# Nanobody designs against a transcriptional regulator

The target was a transcriptional regulator, possibly a single domain of it, with this sequence: MNPKIPTLTKAEEQVMQYLWTVKKGFLKDILEQFSTPKPHTNTVSTILKILIEKGYVNYTLQGRQHEYFPLISQKQYSGKSLSGLVENYFSGSYKNAVSFLVEKNELTVEDLELLLHELKNKR

The starting nanobody, numbered sequentially along its chain, was: QVQLQESGGGLVEAGGSLRLSCLGSGLTFSTWSFGWFRQAPGKEREFVASILDGDGITNYADSVKGRFTISRDNAKNTVYLQMSSLKPEDTAVYYCAGIHIFFGRVWGQGTQVTVSS

Folding the sequences together gives this model.
Amino acid sequence: MNPKIPTLTKAEEQVMQYLWTVKKGFLKDILEQFSTPKPHTNTVSTILKILIEKGYVNYTLQGRQHEYFPLISQKQYSGKSLSGLVENYFSGSYKNAVSFLVEKNELTVEDLELLLHELKNKR
Amino acid sequence: QVQLQESGGGLVEAGGSLRLSCLGSGLTFSTWSFGWFRQAPGKEREFVASILDGDGITNYADSVKGRFTISRDNAKNTVYLQMSSLKPEDTAVYYCAGIHIFFGRVWGQGTQVTVSS
Repeated sequence: MNPKIPTLTKAEEQVMQYLWTVKKGFLKDILEQFSTPKPHTNTVSTILKILIEKGYVNYTLQGRQHEYFPLISQKQYSGKSLSGLVENYFSGSYKNAVSFLVEKNELTVEDLELLLHELKNKR
Repeated sequence: QVQLQESGGGLVEAGGSLRLSCLGSGLTFSTWSFGWFRQAPGKEREFVASILDGDGITNYADSVKGRFTISRDNAKNTVYLQMSSLKPEDTAVYYCAGIHIFFGRVWGQGTQVTVSS
């Protein structure tokens, strides 16, 4: 019954990536993450307002400035994105998705053996 | 059904301490971010503290920094708010919230904290 967390546009995702990098910050700190030429201040502030509305970001007041921080970790976001790919293109089968990567030489059998060994030792 | 249940509220004298708990059920607790919010009579619900999933990064409202500590115990499916140096201004109903990208935001029913002068 809870409303789903909305998806992000590419521009919104970029701002989230910067916020995850700095962990928390003022508008200035986020702007500093952009390469030159930097976007207009109003562009980034508008995106932050959208991210707050979408439930990805909140802020605290530090004097008269907003210090922004994420409410959803990069790990959560990456997991949803990957799960969506698997659902849409691999019929919900993680086995098929991994097999595809091996067939495309994006993962090797050696990579999988190493990963399995690491997972068994993690207990 | 994801559910959150707060406990630990009550009446306390100014300068005192309380520990609030938020027990989660029906969820894989470690994958959720959590927060505490509060609402005093006639006021809007306001942010108090948050704790992310994963590395557990915390954030605090300016009004509670240094006095309140949010923490989580994933093994017990519980989020805590340790409140110290309480002030009459901290009087409110305190709500636990959980946020998950798949399951959205879930609220508890709230627990009353009253700080007498």

All structures, and every gain or loss in binding, were computed predictions that no experiment checked.

## Across the binder's loops

The first design combined D55Y in CDR2 with F103L and G104D in CDR3, and was a much poorer predicted binder than the start. Binder F103 had made a backbone hydrogen bond to target N2, while D55 lay loosely by target K23, and G104 by P3 and I5. The mutant could not be placed reliably on the target, so no mutation could be singled out.

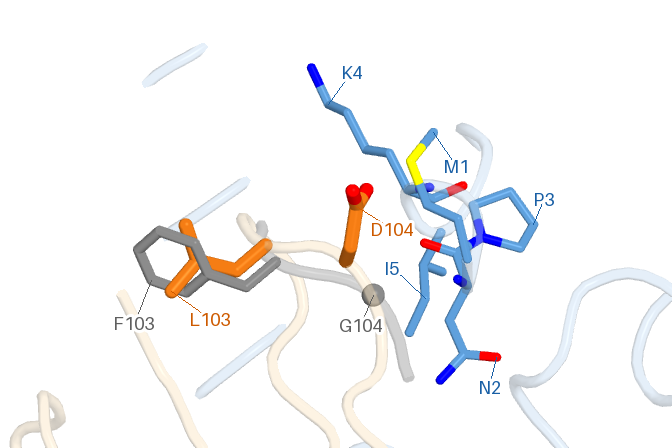
G104D and F103L near target M1 to I5, with old side chains in gray, new ones in orange and target residues in blue. These views use one predicted model apiece and draw its polar contacts as dashes; the description keeps to bonds found in a majority of the models.

S50D in CDR2, with I101M and V106M in CDR3, gave a poorer predicted binder. Binder S50 and V106 had only grazed target F69 and N2, but I101 had nestled among target I5, Y56, I72, Q76, Y77 and K80. Flexible methionine may have fitted there less well, although the binding geometry was too uncertain to tell.

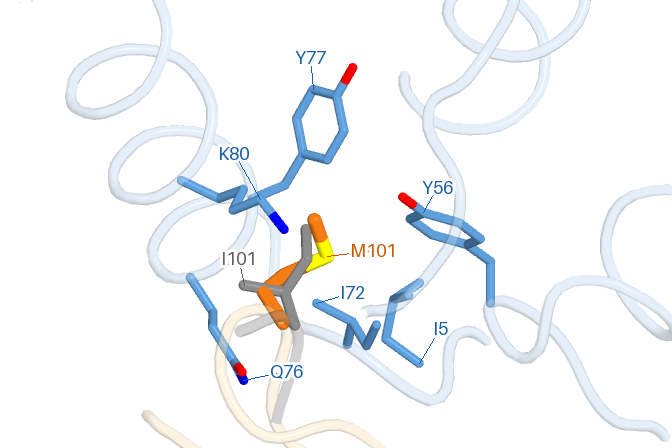
I101M among target I5, Y56, I72, Q76, Y77 and K80.

With L52Y, I101T and F102Y, the nanobody became a far poorer predicted binder. Binder L52 had rested on target P70, L71 and I72, and F102 on K80 and S83. All these mutations added hydroxyl groups to nonpolar contact residues, a possible cost, but no dependable model of the complex emerged.

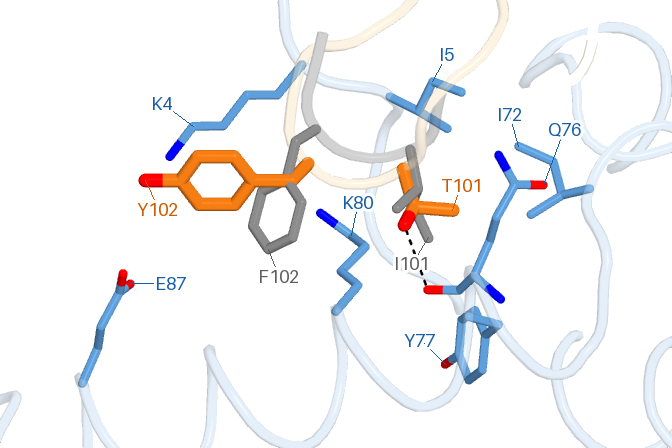
I101T and F102Y with nearby target residues, including I5, I72, Y77 and K80.

T31E in CDR1, together with S50E and G104L, produced a much poorer predicted binder. Binder T31 had hydrogen-bonded through its backbone to target Q76, and the other two positions had made only marginal contact. Larger side chains may have crowded these sites, but their placement was unresolved. The starting nanobody remained the best design so far.

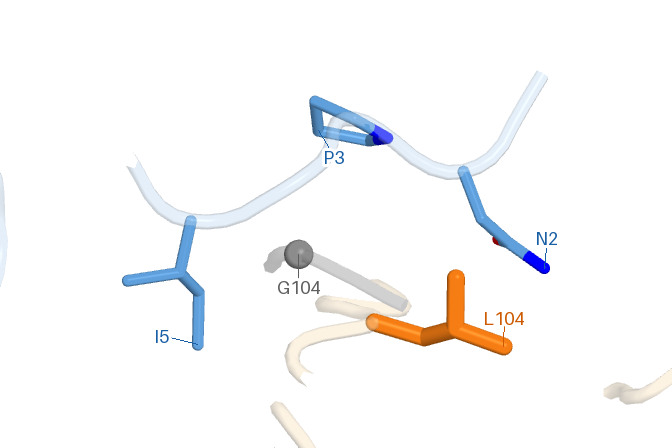
G104L beside target N2, P3 and I5.

## CDR3 and the target's N-terminus

R105F made a better predicted binder. The binder's arginine had only brushed target N2, P3 and L71, whereas the phenylalanine lay against I5 and G55 and made a backbone hydrogen bond to N2. An aromatic ring probably suited this nonpolar patch better than a charged side chain. The mutation was carried forward.

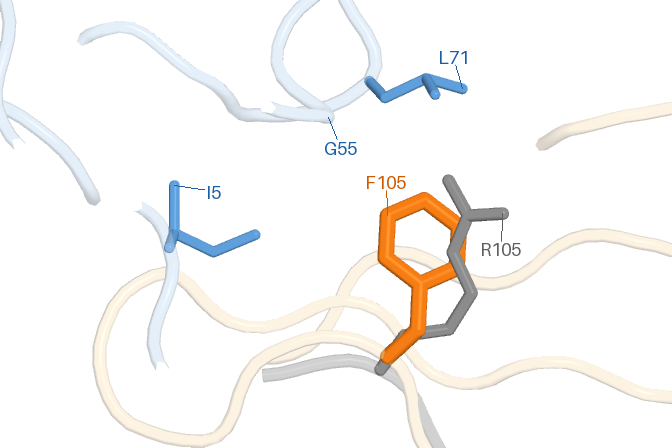
R105F with target I5, G55 and L71.

Adding F103Y gave a better predicted binder than R105F alone. Position 103 merely traded faint contact with target N2 and P3 for faint contact with K4. Nearby, binder I101 gained backbone hydrogen bonds with target K4 and I5, and F102 met M1, while I101 lost contact with I72 and Q76, and F105 with I5. The benefit may therefore have come from a shift in the loop. This became the best design so far.

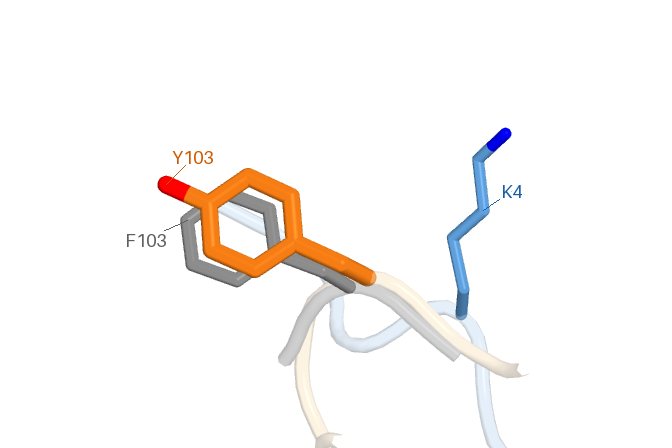
F103Y next to target K4.

## Around target L71 and Q76

G54E in CDR2 left the nanobody about as good a predicted binder as before. The glycine had no lasting contact, and the glutamate hydrogen-bonded to the backbone of target K75. Binder I101 regained target Q76, but L52 lost I72. These changes may have offset one another, and the mutation was not kept.

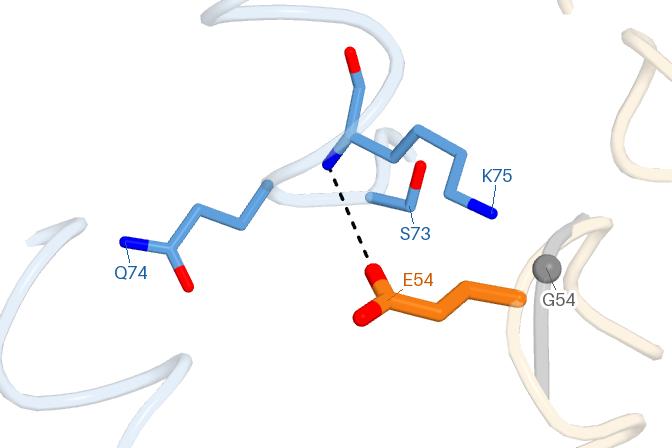
G54E beside target S73, Q74 and K75.

The combination of D53N, I57Y and I99T was a far poorer predicted binder than the best design so far. Binder D53 had hydrogen-bonded to target S73 and Q76, I57 had leaned on K23, and I99 on L71. Several established contacts changed at once, and the model was too uncertain to show which mattered.

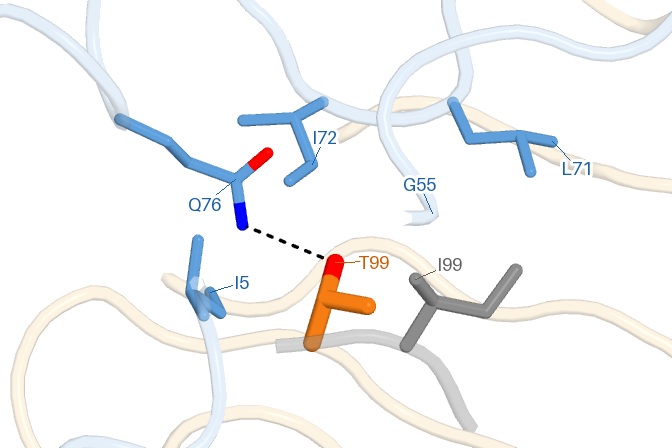
I99T with target I5, G55, L71, I72 and Q76.

T31S yielded neither a better nor a poorer predicted binder. The backbone hydrogen bond from binder position 31 to target Q76 faded to a light touch. Binder I99 gained contact with target I72, while I101 lost its backbone bond with K4 and F102 lost M1 and P3. The threonine's methyl group seemed dispensable, but the best design so far was unchanged.

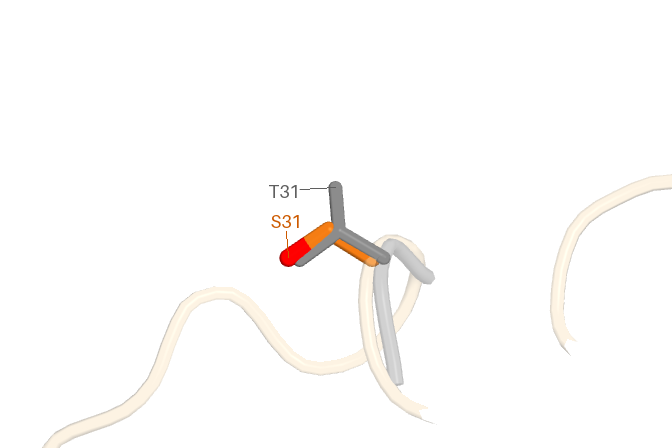
T31S, with no target residue close enough to be drawn.

Combining T31S with I99W and F102E in CDR3 gave a better predicted binder. Binder S31 kept the backbone bond to target Q76. W99 lay against target L71, as isoleucine had, and added a hydrogen bond to its backbone, something the indole NH makes possible. E102 gave up the phenylalanine's contacts with target M1, P3 and K4, but stayed against K80 and formed a salt bridge with it.

Elsewhere, binder H100 and I101 settled against target Q76, and I101 against I72, while S33 lost its bond to L71 and L52 lost P70 and I72. Since T31S alone had been neutral, the gain probably came from I99W, F102E or both. All three mutations were carried forward.

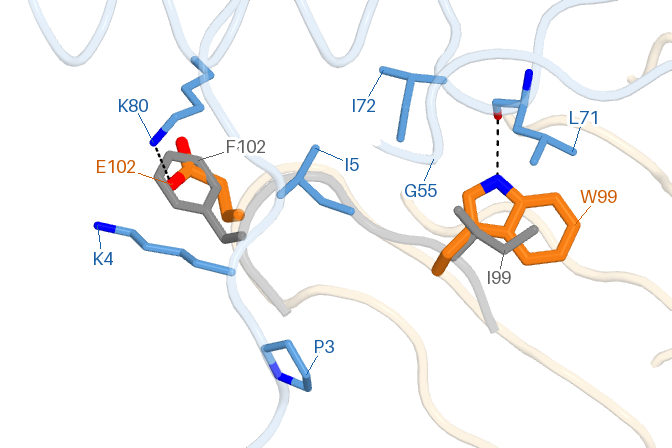
F102E and I99W with nearby target residues, including K4, I5, L71 and K80.

## Binder residues facing target Q76

I101K was a much poorer predicted binder than this new best design so far. The lysine retained the isoleucine's contacts with target Q76, Y77 and K80 and made a backbone bond with I5, but lost Y56 and I72. Binder D53 also parted from target Q76. A positive charge was probably ill suited to a largely nonpolar pocket bordered by K80.

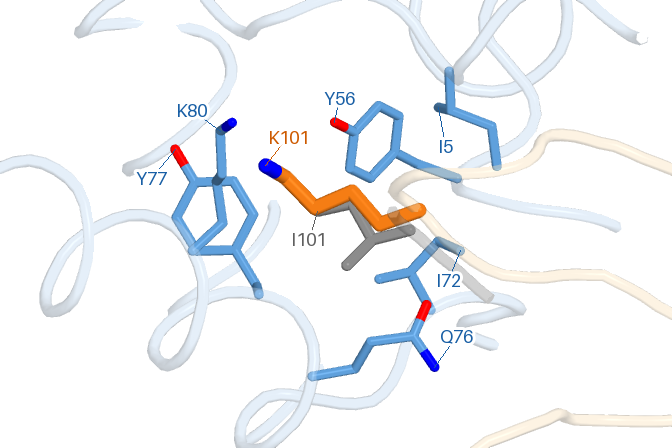
I101K among target I5, Y56, I72, Q76, Y77 and K80.

W32D in CDR1 resulted in a poorer predicted binder. Both tryptophan and aspartate only skimmed target Q76, so the contacts did not explain the loss. The large ring may have supported the binder's own loops.

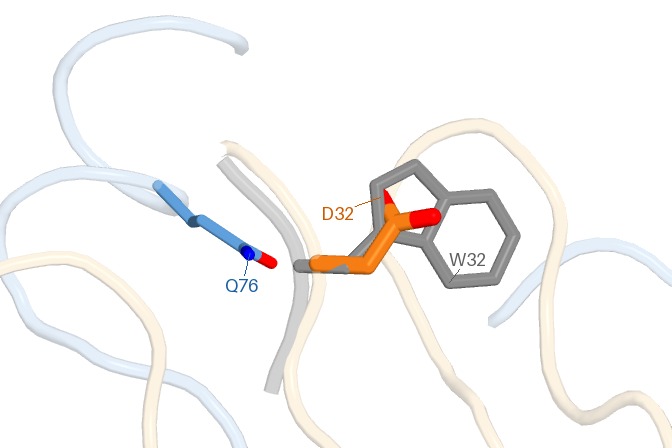
W32D near target Q76.

D53N, this time alone, made a poorer predicted binder. The asparagine kept the hydrogen bond to target S73 but lost both the bond to Q76 and the close fit against it. A carboxylate, which accepts hydrogen bonds at both oxygens, seemed better able to engage the two residues together.

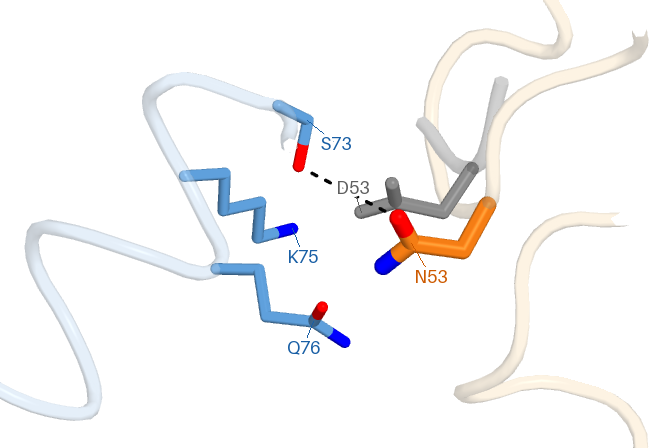
D53N with target S73, K75 and Q76.

## The edge near target N2

V106T was an essentially unchanged predicted binder and was not kept. The binder's valine had hardly reached target N2, and the threonine hydrogen-bonded to it. Such a peripheral bond may have done little more than replace one with water.

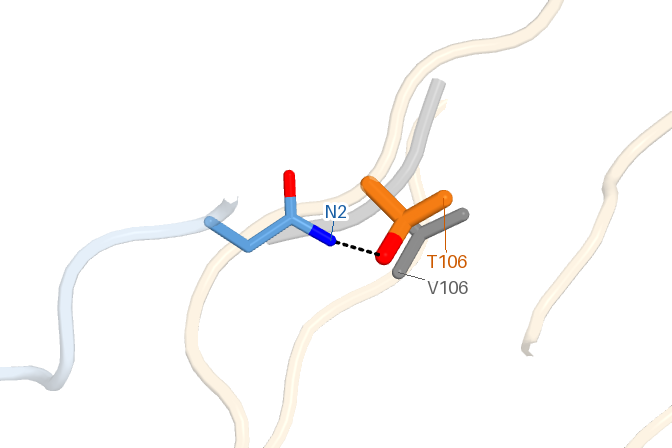
V106T beside target N2.

Y103S likewise gave a comparable predicted binder and was set aside. The tyrosine had grazed target N2, and the serine grazed N2 and P3. Despite the earlier gain from F103Y, a ring seemed unnecessary here in this design.

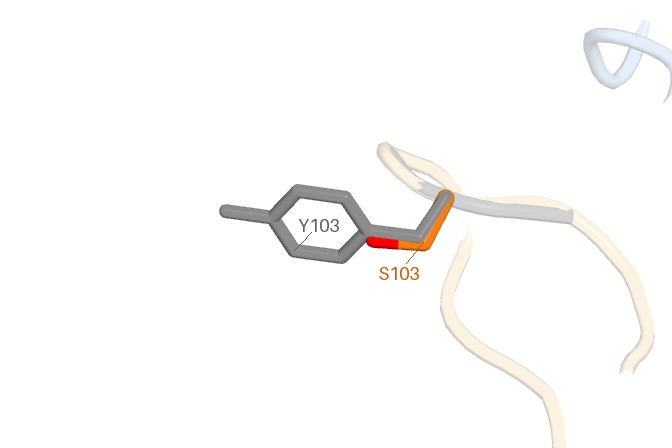
Y103S, with no target residue close enough to be drawn.

## The surface from target L71 to K80

With W32P, the design was a poorer predicted binder. Position 32 still had only slight contact with target Q76. Binder T58 gained a backbone bond to target K24, while F105 lost I5. Taken with W32D, this suggested a role for the tryptophan in shaping the binder.

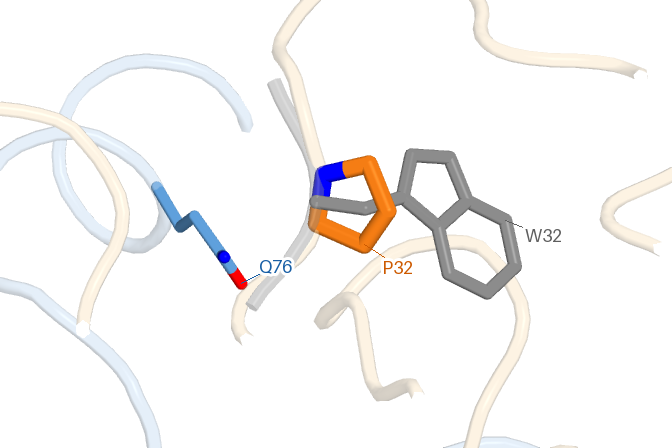
W32P near target Q76.

I101P produced a poorer predicted binder. Proline still touched target Q76 and K80 and made a backbone bond with I5, but lost Y56, I72, Y77 and the backbone bond to Q76. Binder S33 and W99 gained bonds to target Q76, whereas D53 lost its bond and H100 its contact there. E102 gained a salt bridge with target K4 but no longer lay against K80. Like lysine, proline apparently failed to fill the pocket as isoleucine had.

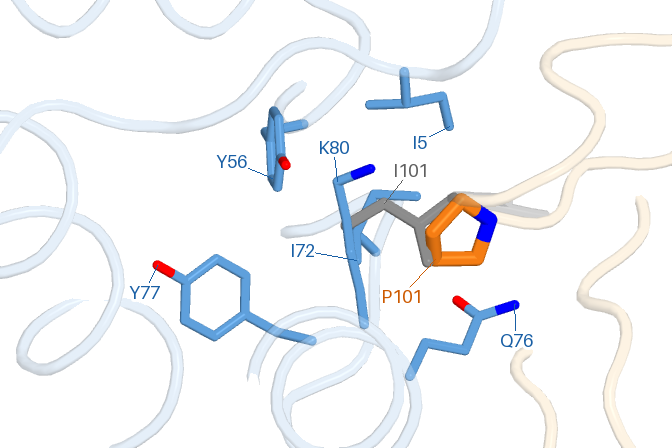
I101P among target I5, Y56, I72, Q76, Y77 and K80.

L52G left a poorer predicted binder. The binder's leucine had rested on target L71, and glycine made no steady contact. Losing that nonpolar cover, and perhaps loosening CDR2, was the likely cost.

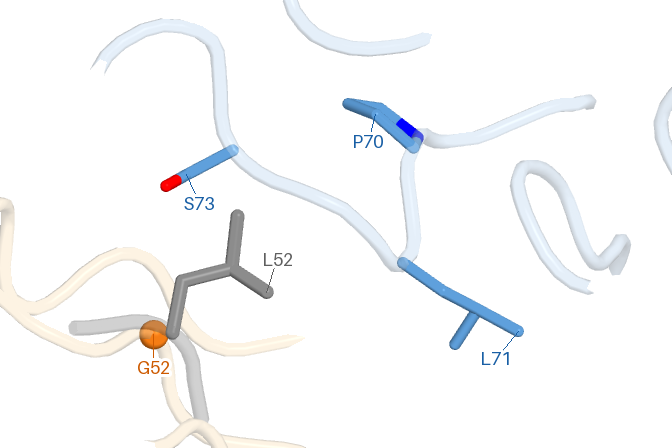
L52G with target P70, L71 and S73.

## The resulting design and what the target favored

The best design overall carried T31S, I99W, F102E, F103Y and R105F. It was a far better predicted binder than the start, with a confidently modelled interface.

Its sequence was: QVQLQESGGGLVEAGGSLRLSCLGSGLTFSSWSFGWFRQAPGKEREFVASILDGDGITNYADSVKGRFTISRDNAKNTVYLQMSSLKPEDTAVYYCAGWHIEYGFVWGQGTQVTVSS

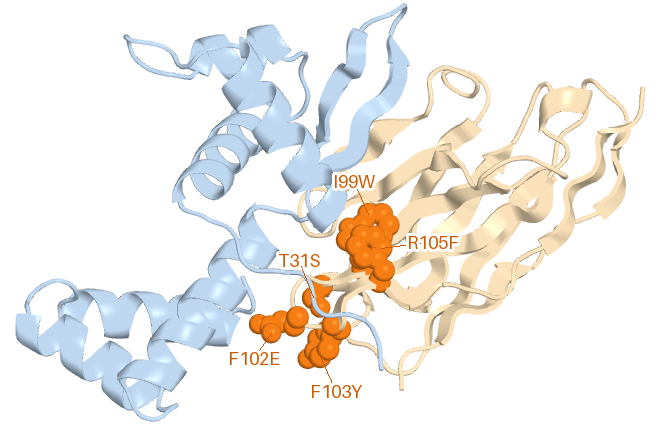
The whole final complex, with the target in pale blue, the binder in pale orange and side chains that differ from the start as orange spheres.

The predictions favored nonpolar side chains at the center of the interface: binder I101 among target Y56, I72, Q76, Y77 and K80, L52 on target L71, and F105 against I5, G55 and L71. They also favored binder D53, bonded to target S73 and Q76. W99 at target L71 and the acidic E102 at K80 were favored as a pair, without separate tests. Binder F47, I57 and N59 completed the interface at target T60, F69, K23 and K24, though none was tested alone.

The predictions argued against lysine or proline at binder position 101, asparagine at 53, glycine at 52, and aspartate or proline in place of W32. Positions 31, 54, 103 and 106 tolerated some small or polar substitutions, but the extra hydrogen bonds from 54 and 106 brought no predicted gain.